Scientist: Our target is a DUF992 domain-containing protein from Labrys. The site is a largely hydrophobic patch of strands and loops, and the binder is a nanobody.

The target sequence is: MAADHARFDRGPALTGTGLLCAGLFALMLGTDPAAAAPRFVNCGGAAMLGAALLNCSHLAPAKPAQLCNFSWSLLQVGNVPQVVSGSFLLPPGASNAQVYQGAGYVAALASPVILCQDQN

The starting nanobody is: QWQLVESGGGLVQAGGSLRLSCTASGFTLSSATTGWYRQTAGNEREWVAFIKSDGSTYYADSVKGRFTISRDNAKNTVYLQMNSLKPEDTAVYYCAAKDLKTFRESWGQGTPVTVSS

Predicted complex (target, then binder):
């Protein structure tokens, strides 16, 4: 359960080419593309017993709000994998804010992938 | 303090039966979703069955028709009746609960089940 936030720093877009290729949300282009969540964004997810929850904190009150998107591979009650996704705004100082809840899930198949950008 | 204590594991011959029990203290199972996961060495935990607070039950395909989950609210206990056991059912069985009011989750320490052929 611990260390979930550390994995969000390892996006495949670690190189200049990779950063541009990671512009998957039609991000353009005089702006920075969405990137792995910054170190001051700490998220944890759990999926068990018919529910999935994703909670996040914004640990740096002096930094801008974050507009984030997530993708999360989950296992449904019927043992059918599903990727769930969504977006959320995380204001500075948010503490354990619930940014996603879903029903019908019995396990997580991977840690959530979260990409964020400053909202100014 | 939330606690879950499992009992009823042991050694049984293939085709046999066992009943696992999971008793809660510090919270009420009738206001929670409670269930069973199992784990073999070197593998991730896999879900087996769960019962929601409203009494609805859900089973993994591998155990449907052989296992039955139930709850006794007066004893604050959830049971897993395991019939027609196969060697593939050999695992450590964990009770788990998630309280709908507090969103707390709890896990038992596990009870080993060995099904010999």
């Amino acid at each position: 359960m611990a260390a979930d936030h550390a994995r969000f720093d390892r996006g495949p877009a670690l190189t200049g080419t990779g950063l541009l290729c990671a512009g998957l949300f039609a991000l353009m282009l005089g702006t920075d593309p969405a990137a792995a969540a910054p170190r001051f964004v700490n998220c944890g997810g759990a999926a068990m017993l018919g529910a999935a929850l994703l909670n996040c904190s914004h640990l740096a009150p002096a930094k801008p709000a974050q507009l984030c998107n997530f993708s999360w591979s989950l296992l449904q009650v019927g043992n059918v994998p599903q990727v769930v996704s969504g977006s959320f705004l995380l204001p500075p100082g948010a503490s354990n804010a619930q940014v996603y809840q879903g029903a019908g899930y019995v396990a997580a198949l991977a840690s959530p992938v979260i990409l964020c950008q400053d909202q100014n | 303090q939330w606690q879950l204590v499992e009992s009823g594991g042991g050694l049984v011959q293939a085709g046999g039966s066992l009943r696992l029990s999971c008793t809660a203290s510090g919270f009420t199972l009738s206001s929670a979703t409670t269930g069973w996961y199992r784990q073999t060495a070197g593998n991730e935990r896999e879900w087996v069955a769960f019962i929601k607070s409203d009494g609805s039950t859900y089973y993994a395909d591998s155990v449907k028709g052989r296992f039955t989950i139930s709850r006794d609210n007066a004893k604050n206990t959830v049971y897993l009746q395991m019939n027609s056991l196969k060697p593939e059912d050999t695992a450590v069985y964990y009770c788990a609960a998630k309280d709908l009011k507090t969103f707390r989750e709890s896990w038992g320490q596990g009870t080993p089940v060995t099904v010999s052929s």

How do they meet?

Colleague: Numbering runs sequentially along each chain, not by an antibody scheme. Binder T33 in CDR1, framework Y37 and F50 in CDR2 surround target L49. Binder W47 rests on target V77 and V106, binder E105 and W107 on target M48, and F103 in CDR3 on target L53. Every structure and every effect on binding we discuss comes from computation rather than measurement.

Scientist: The first round is T33N, replacing the threonine that lies against target L49. What happens?

Colleague: The variant is predicted to bind much more weakly, and it has no reliable pose. Asparagine is more polar and lacks threonine's methyl group, so it may give up packing that this starting design depends on.

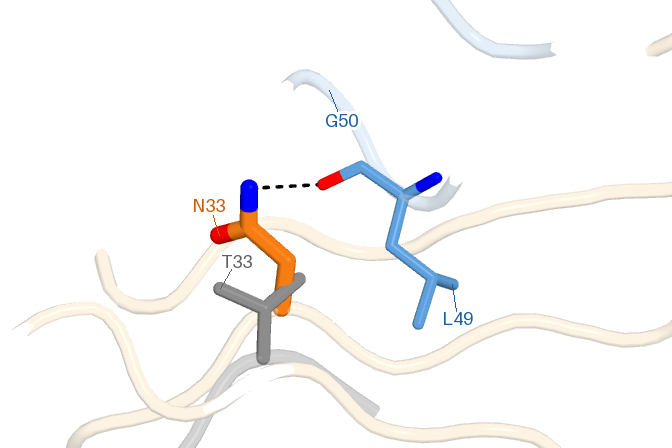
T33N near target L49 and G50, with the old side chain gray, the new one orange and target residues blue. Each close-up shows one of several predicted models, with close polar atoms joined by dashes; the text counts only contacts that most of the models share.

Scientist: What about T33L, putting a hydrophobic side chain beside target L49?

Colleague: That is also computed to be very unfavorable, so the start remains the current lead. No trustworthy pose emerges to explain it, but hydrophobicity alone seems insufficient here.

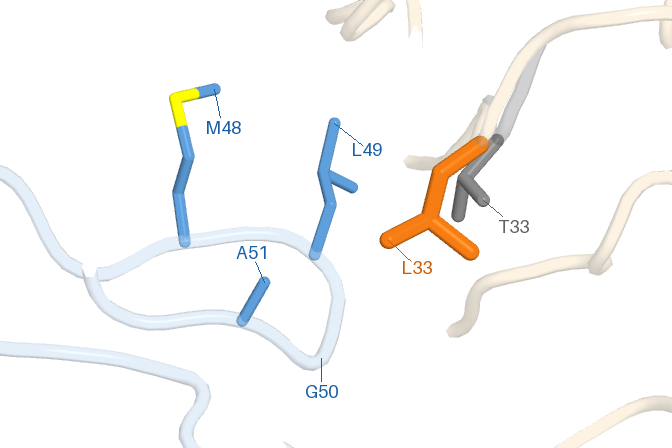
T33L laid onto the earlier pose, beside target M48, L49, G50 and A51.

Scientist: Next is K98L in CDR3. The lysine only grazes target M48, L49 and A51.

Colleague: This variant is predicted to bind far more tightly and becomes the current lead. The pose shifts, binder L98 packs against target M48 and L53, and binder L100 also reaches L53. Leucine probably suits these nonpolar neighbors better than lysine, whose charge is costly to bury.

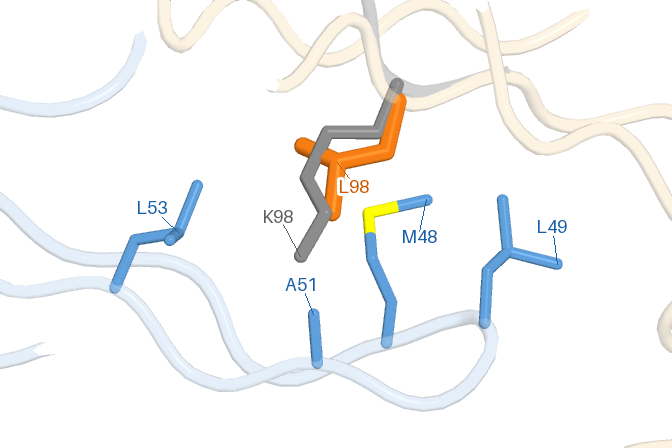
K98L with the old binder laid onto the new pose, near target M48, L49, A51 and L53.

Scientist: Now T34V, F50Y and R104G together. T34 brushes target L49, F50 covers target L49, G50 and V77, and R104 has no lasting contact.

Colleague: The combination is predicted to be harmless but brings no gain, so it isn't kept. Tyrosine retains the ring's contacts and adds target V106, while binder W47 loses a hydrogen bond to target N79. Either aromatic ring appears to fit.

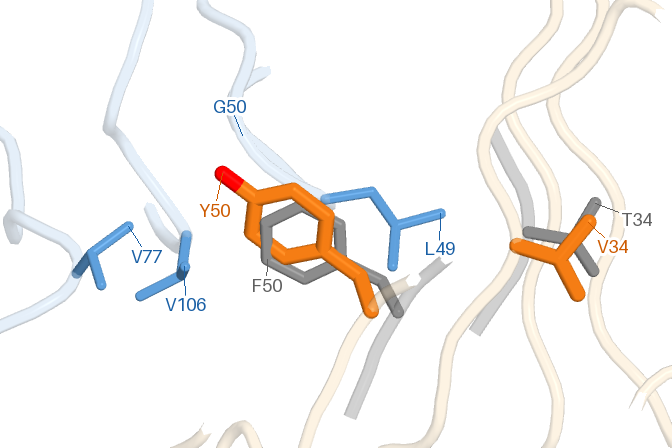
F50Y and T34V with target L49, G50, V77 and V106.

Scientist: How about L98E, F103I and E105G? L98 sits on target M48 and L53, F103 on target L53, N55 and Q98, and E105 on target M48.

Colleague: The modelled interface deteriorates sharply, leaving no dependable pose. A carboxylate against the hydrophobic patch is a plausible cause, but the other two replacements also remove packing surface, so the blame can't be assigned.

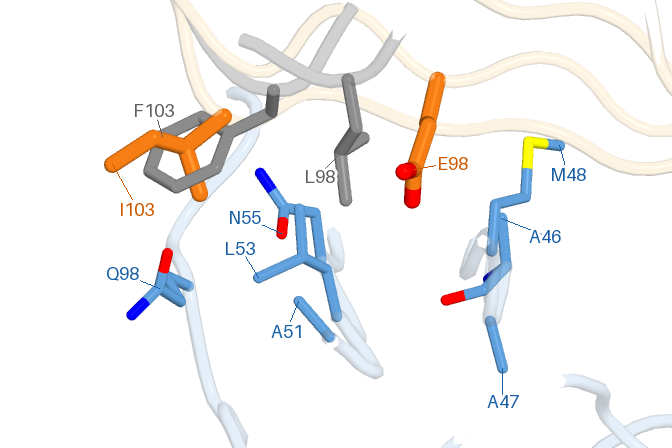
F103I and L98E among target residues including M48, L53, N55 and Q98.

Scientist: The next round combines T34I, F50V and E105D. The old residues respectively skim target L49, cover target L49, G50 and V77, and lean on target M48.

Colleague: This is expected to be a much weaker binder. Its placement is uncertain. Valine and aspartate are shorter than the residues they replace and may fall short of the target, though neither is tested alone.

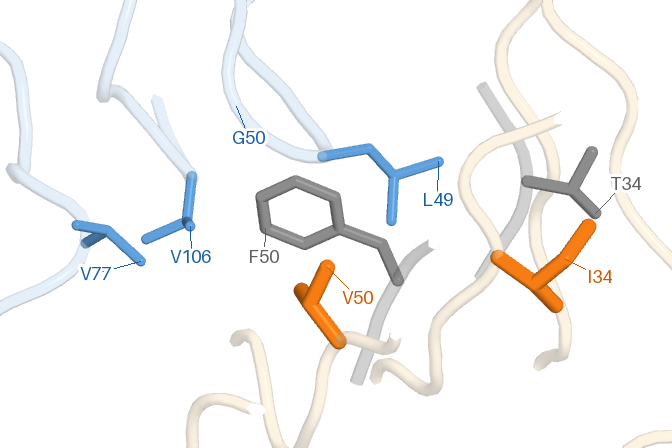
F50V and T34I beside target L49, G50, V77 and V106.

Scientist: And F50K by itself, replacing the ring over target L49, G50 and V77?

Colleague: It is predicted to be very harmful, with no convincing pose. A flexible, charged chain presumably can't supply the broad nonpolar face that phenylalanine offers these loops.

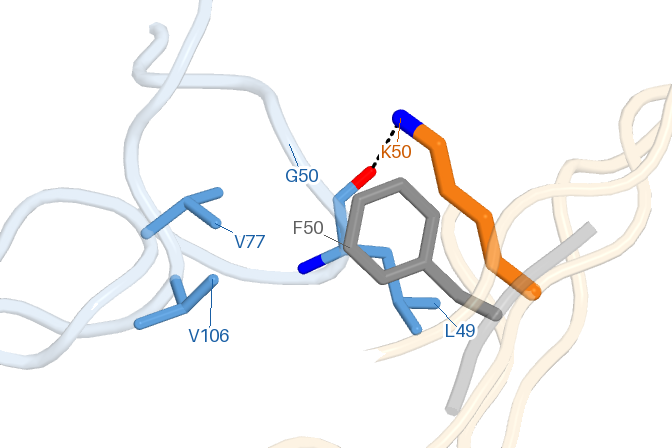
F50K near target L49, G50, V77 and V106.

Scientist: What does G35Y do? That CDR1 glycine has only slight contact with target L49.

Colleague: Predicted binding is far weaker. The complex can't be placed with confidence, but a likely reason is crowding: glycine leaves room near target L49 that a tyrosine would occupy.

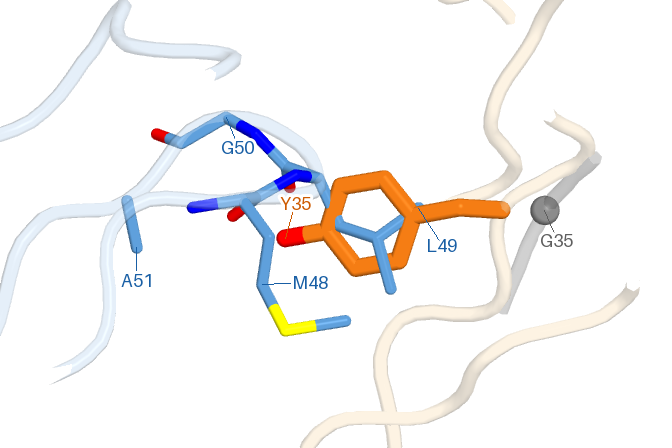
G35Y laid onto the earlier pose, with target M48, L49, G50 and A51.

Scientist: Back to the threonine resting on target L49, this time with T33F.

Colleague: The modelled interface is about as good as before, and the current lead stays. Phenylalanine contacts target L49 and A51, so bulk can fit here. Why leucine fares differently is unclear, though that variant also lacks K98L.

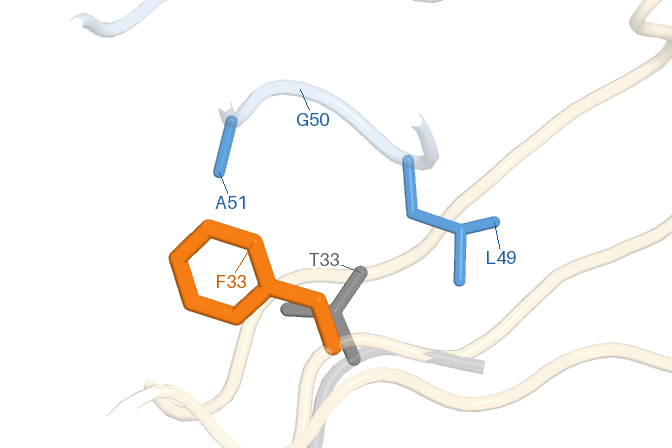
T33F beside target L49, G50 and A51.

Scientist: Then L98N, exchanging the leucine on target M48 and L53 for a polar residue of similar size?

Colleague: It is computed to be unfavorable. Asparagine keeps target M48 but loses L53, although binder L100 picks up target A51. This suggests that position 98 works best as a nonpolar bridge between target M48 and L53.

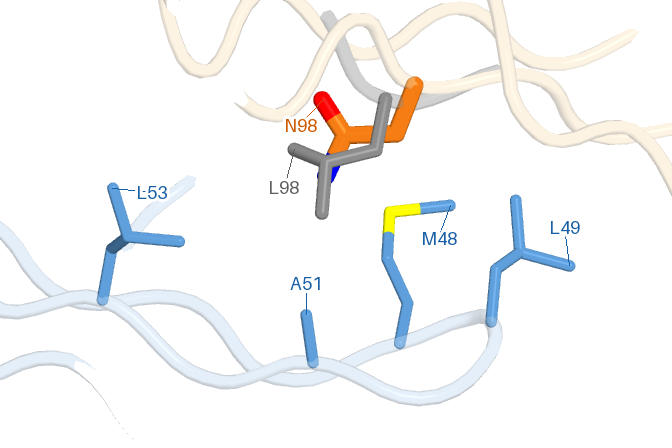
L98N with target M48, L49, A51 and L53.

Scientist: Now T33N, T34V and F103R. T33 presses on target L49, T34 hardly reaches it, and F103 lies across target L53, N55 and Q98.

Colleague: The modelled interface improves, and all three enter the current lead. Binder N33 hydrogen-bonds to the backbone of target L49, while V34 remains peripheral. Binder R103 preserves the ring's contacts and adds hydrogen bonds to target N55 and the backbone of target N96. Binder F50 gains target V106, and binder W47 loses its bond to target N79.

The new polar contacts may help, but no single replacement can take the credit. T33N alone is predicted to be very harmful in the starting design, so its effect probably depends on the surrounding residues.

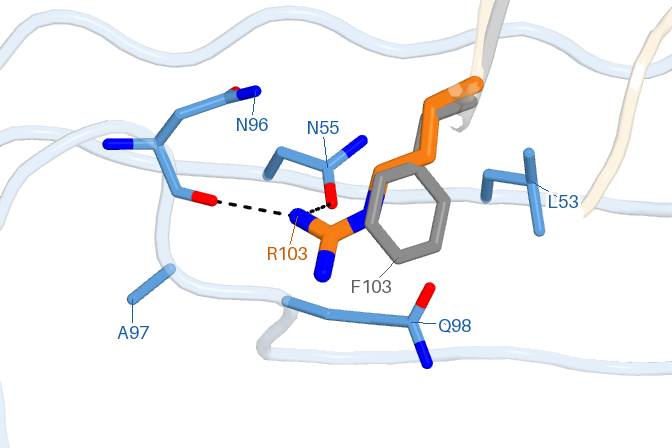
F103R near target L53, N55, N96 and Q98.

Scientist: What about F50M, R103H and S106Y? F50 spans target L49, G50, V77 and V106, R103 bonds to target N55 and N96, and S106 makes no consistent contact.

Colleague: The variant is predicted to bind more weakly. In a shifted pose, methionine reaches only target L49 and G50, histidine bonds to target N55 and Q98 but not N96, and tyrosine just brushes target M48. Binder L100 also leaves target L53. Reduced hydrophobic coverage could account for the decline.

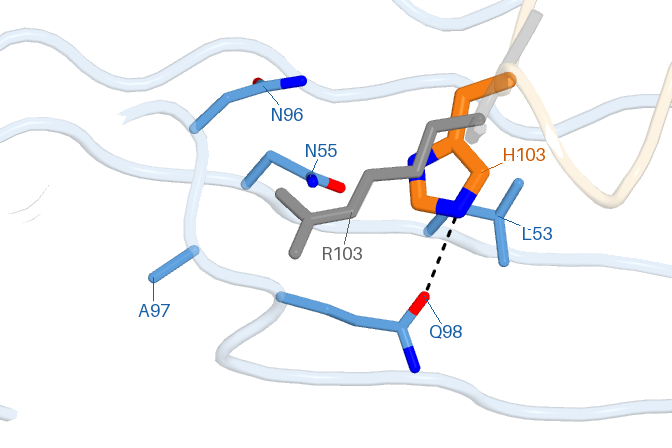
R103H beside target L53, N55, N96 and Q98.

Scientist: Next come N33L, A96Y and R103F. N33 bonds to the backbone of target L49, binder A96 grazes target M48 and L49, and R103 bonds to target N55 and N96.

Colleague: Together they are computed to be highly unfavorable, with no settled pose. Leucine and phenylalanine can't make those side-chain hydrogen bonds, and tyrosine may be too large for alanine's space. These effects can't be separated here.

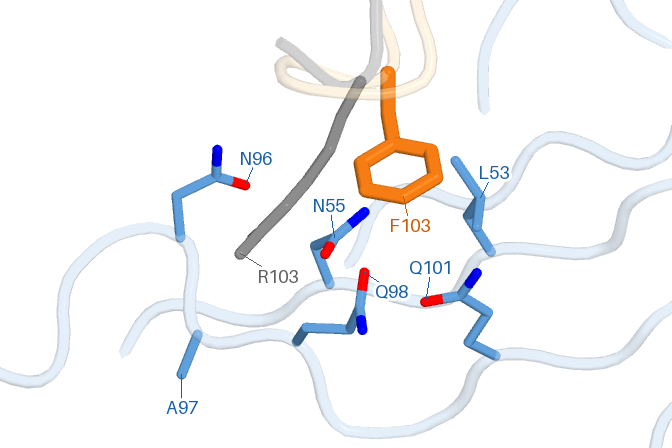
R103F laid onto the earlier pose, near target L53, N55, N96 and Q98.

Scientist: And A96K alone, at that alanine on the edge of target M48 and L49?

Colleague: A much weaker binder is expected, again without a credible pose. Lysine brings both length and charge near two hydrophobic residues. Along with the tyrosine variant, this suggests that binder position 96 should stay small.

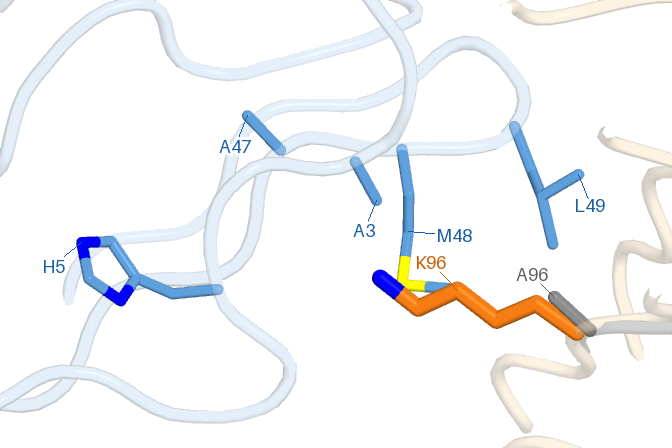
A96K laid onto the earlier pose, with target A3, H5, A47, M48 and L49.

Scientist: This round has N33Y, V34I and F50R. N33 bonds to the backbone of target L49, V34 skims that residue, and F50 covers it along with target G50, V77 and V106.

Colleague: The set is predicted to be harmful. The pose moves, with tyrosine against target L49 and A51 and isoleucine still marginal. Binder R50 touches target L49 and bonds to its backbone, but misses the ring's other partners. Binder L98 and L100 both leave target L53, and binder R103 trades its bond to the backbone of target N96 for one to the side chain. The lost packing probably outweighs the new contacts.

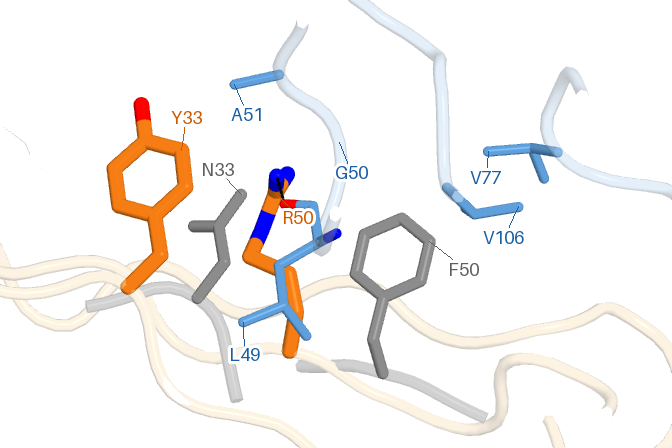
F50R and N33Y among target L49, G50, A51, V77 and V106.

Scientist: How does L100F fare? That CDR3 leucine rests on target L53.

Colleague: Predicted binding is essentially unchanged, so leucine stays. Phenylalanine touches target A51 as well as L53, but the added contact brings no evident benefit.

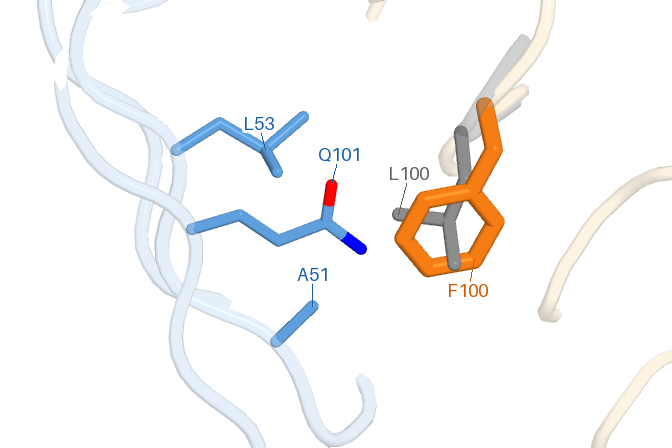
L100F beside target A51, L53 and Q101.

Scientist: What about F50G, removing the side chain that spans target L49, G50, V77 and V106?

Colleague: The modelled interface deteriorates greatly. The binder shifts, and glycine has no stable contact with the target. As a single replacement, this is good evidence that the ring's packing matters.

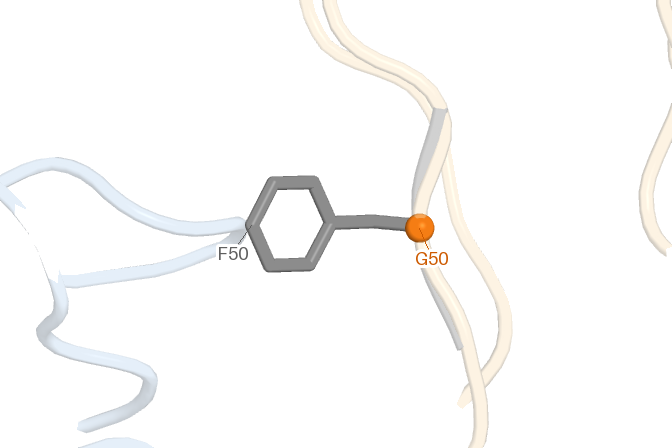
F50G with the old binder laid onto the new pose and no target residue close enough to draw.

Scientist: And R103A? The arginine lies along target L53, N55 and Q98, bonding to N55 and the backbone of target N96.

Colleague: It is predicted to bind more tightly and becomes the current lead. Alanine keeps only the contact with target L53, but the pose adjusts. The backbones of binder L100 and K101 now hydrogen-bond to target Q98 and N55, respectively. Binder W47 regains its bond to target N79, while L100 comes off target L53.

A small side chain may let the CDR3 backbone approach the target and supply the polar contacts itself, without the cost of immobilizing a long arginine.

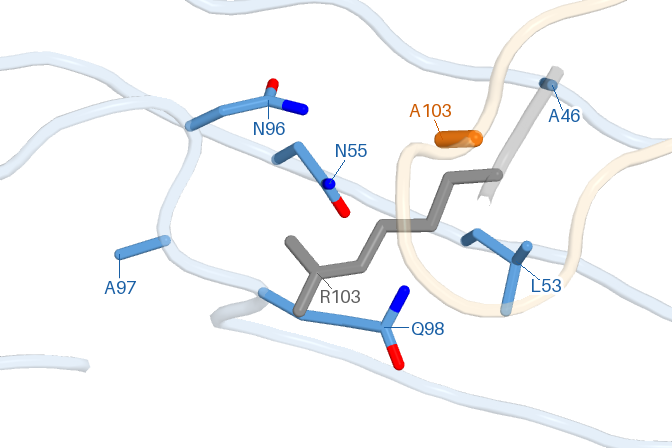
R103A near target A46, L53, N55, N96 and Q98.

Scientist: What happens with E105R? The glutamate sits against target A46 and M48.

Colleague: That replacement is computed to be unfavorable, so glutamate stays. Arginine retains both contacts and bonds to the backbone of target G45, but it also brings a positive charge close to target R7. Repulsion plausibly costs more than the hydrogen bond returns.

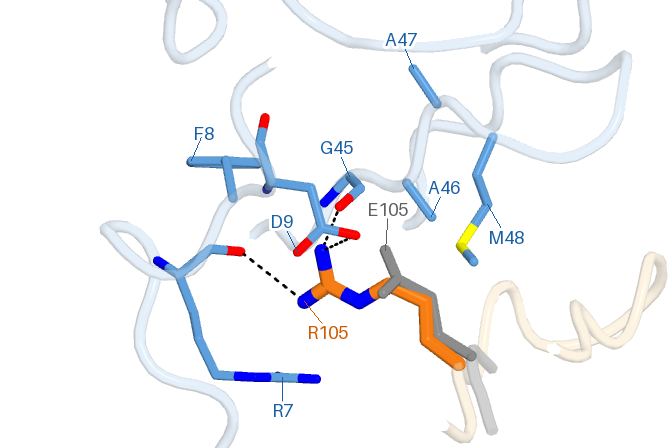
E105R with target residues including R7, G45, A46 and M48.

Scientist: Which design comes out best overall?

Colleague: The one carrying T33N, T34V, K98L and F103A relative to the start. It is predicted to bind far more tightly than the starting nanobody, and its interface is modelled with confidence.

Its sequence is: QWQLVESGGGLVQAGGSLRLSCTASGFTLSSANVGWYRQTAGNEREWVAFIKSDGSTYYADSVKGRFTISRDNAKNTVYLQMNSLKPEDTAVYYCAALDLKTARESWGQGTPVTVSS

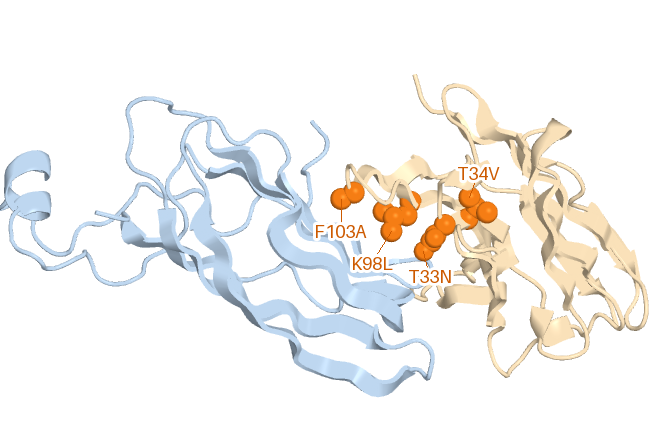
The whole final complex, with the target pale blue, the binder pale orange and side chains that differ from the start as orange spheres.

Scientist: So what does this target want from a binder?

Colleague: The predictions favor hydrophobic cover for target M48, L49 and L53. That means leucine at binder position 98, bridging M48 and L53, and an aromatic ring at 50, reaching from target L49 to V77 and V106. Binder Y37, W47 and W107 also line this surface, though no round varies them.

Around that core, they favor hydrogen bonds involving backbone. Binder N33 and Y37 engage the main chain of target L49, although asparagine at 33 seems to depend on context. With a small alanine at binder position 103, the backbone of binder residues 100 to 102 meets target N55, N96 and Q98.

They disfavor polar or charged side chains at binder position 98, loss of the ring at 50, large residues at 35 and 96, and a positive charge at 105 near target R7.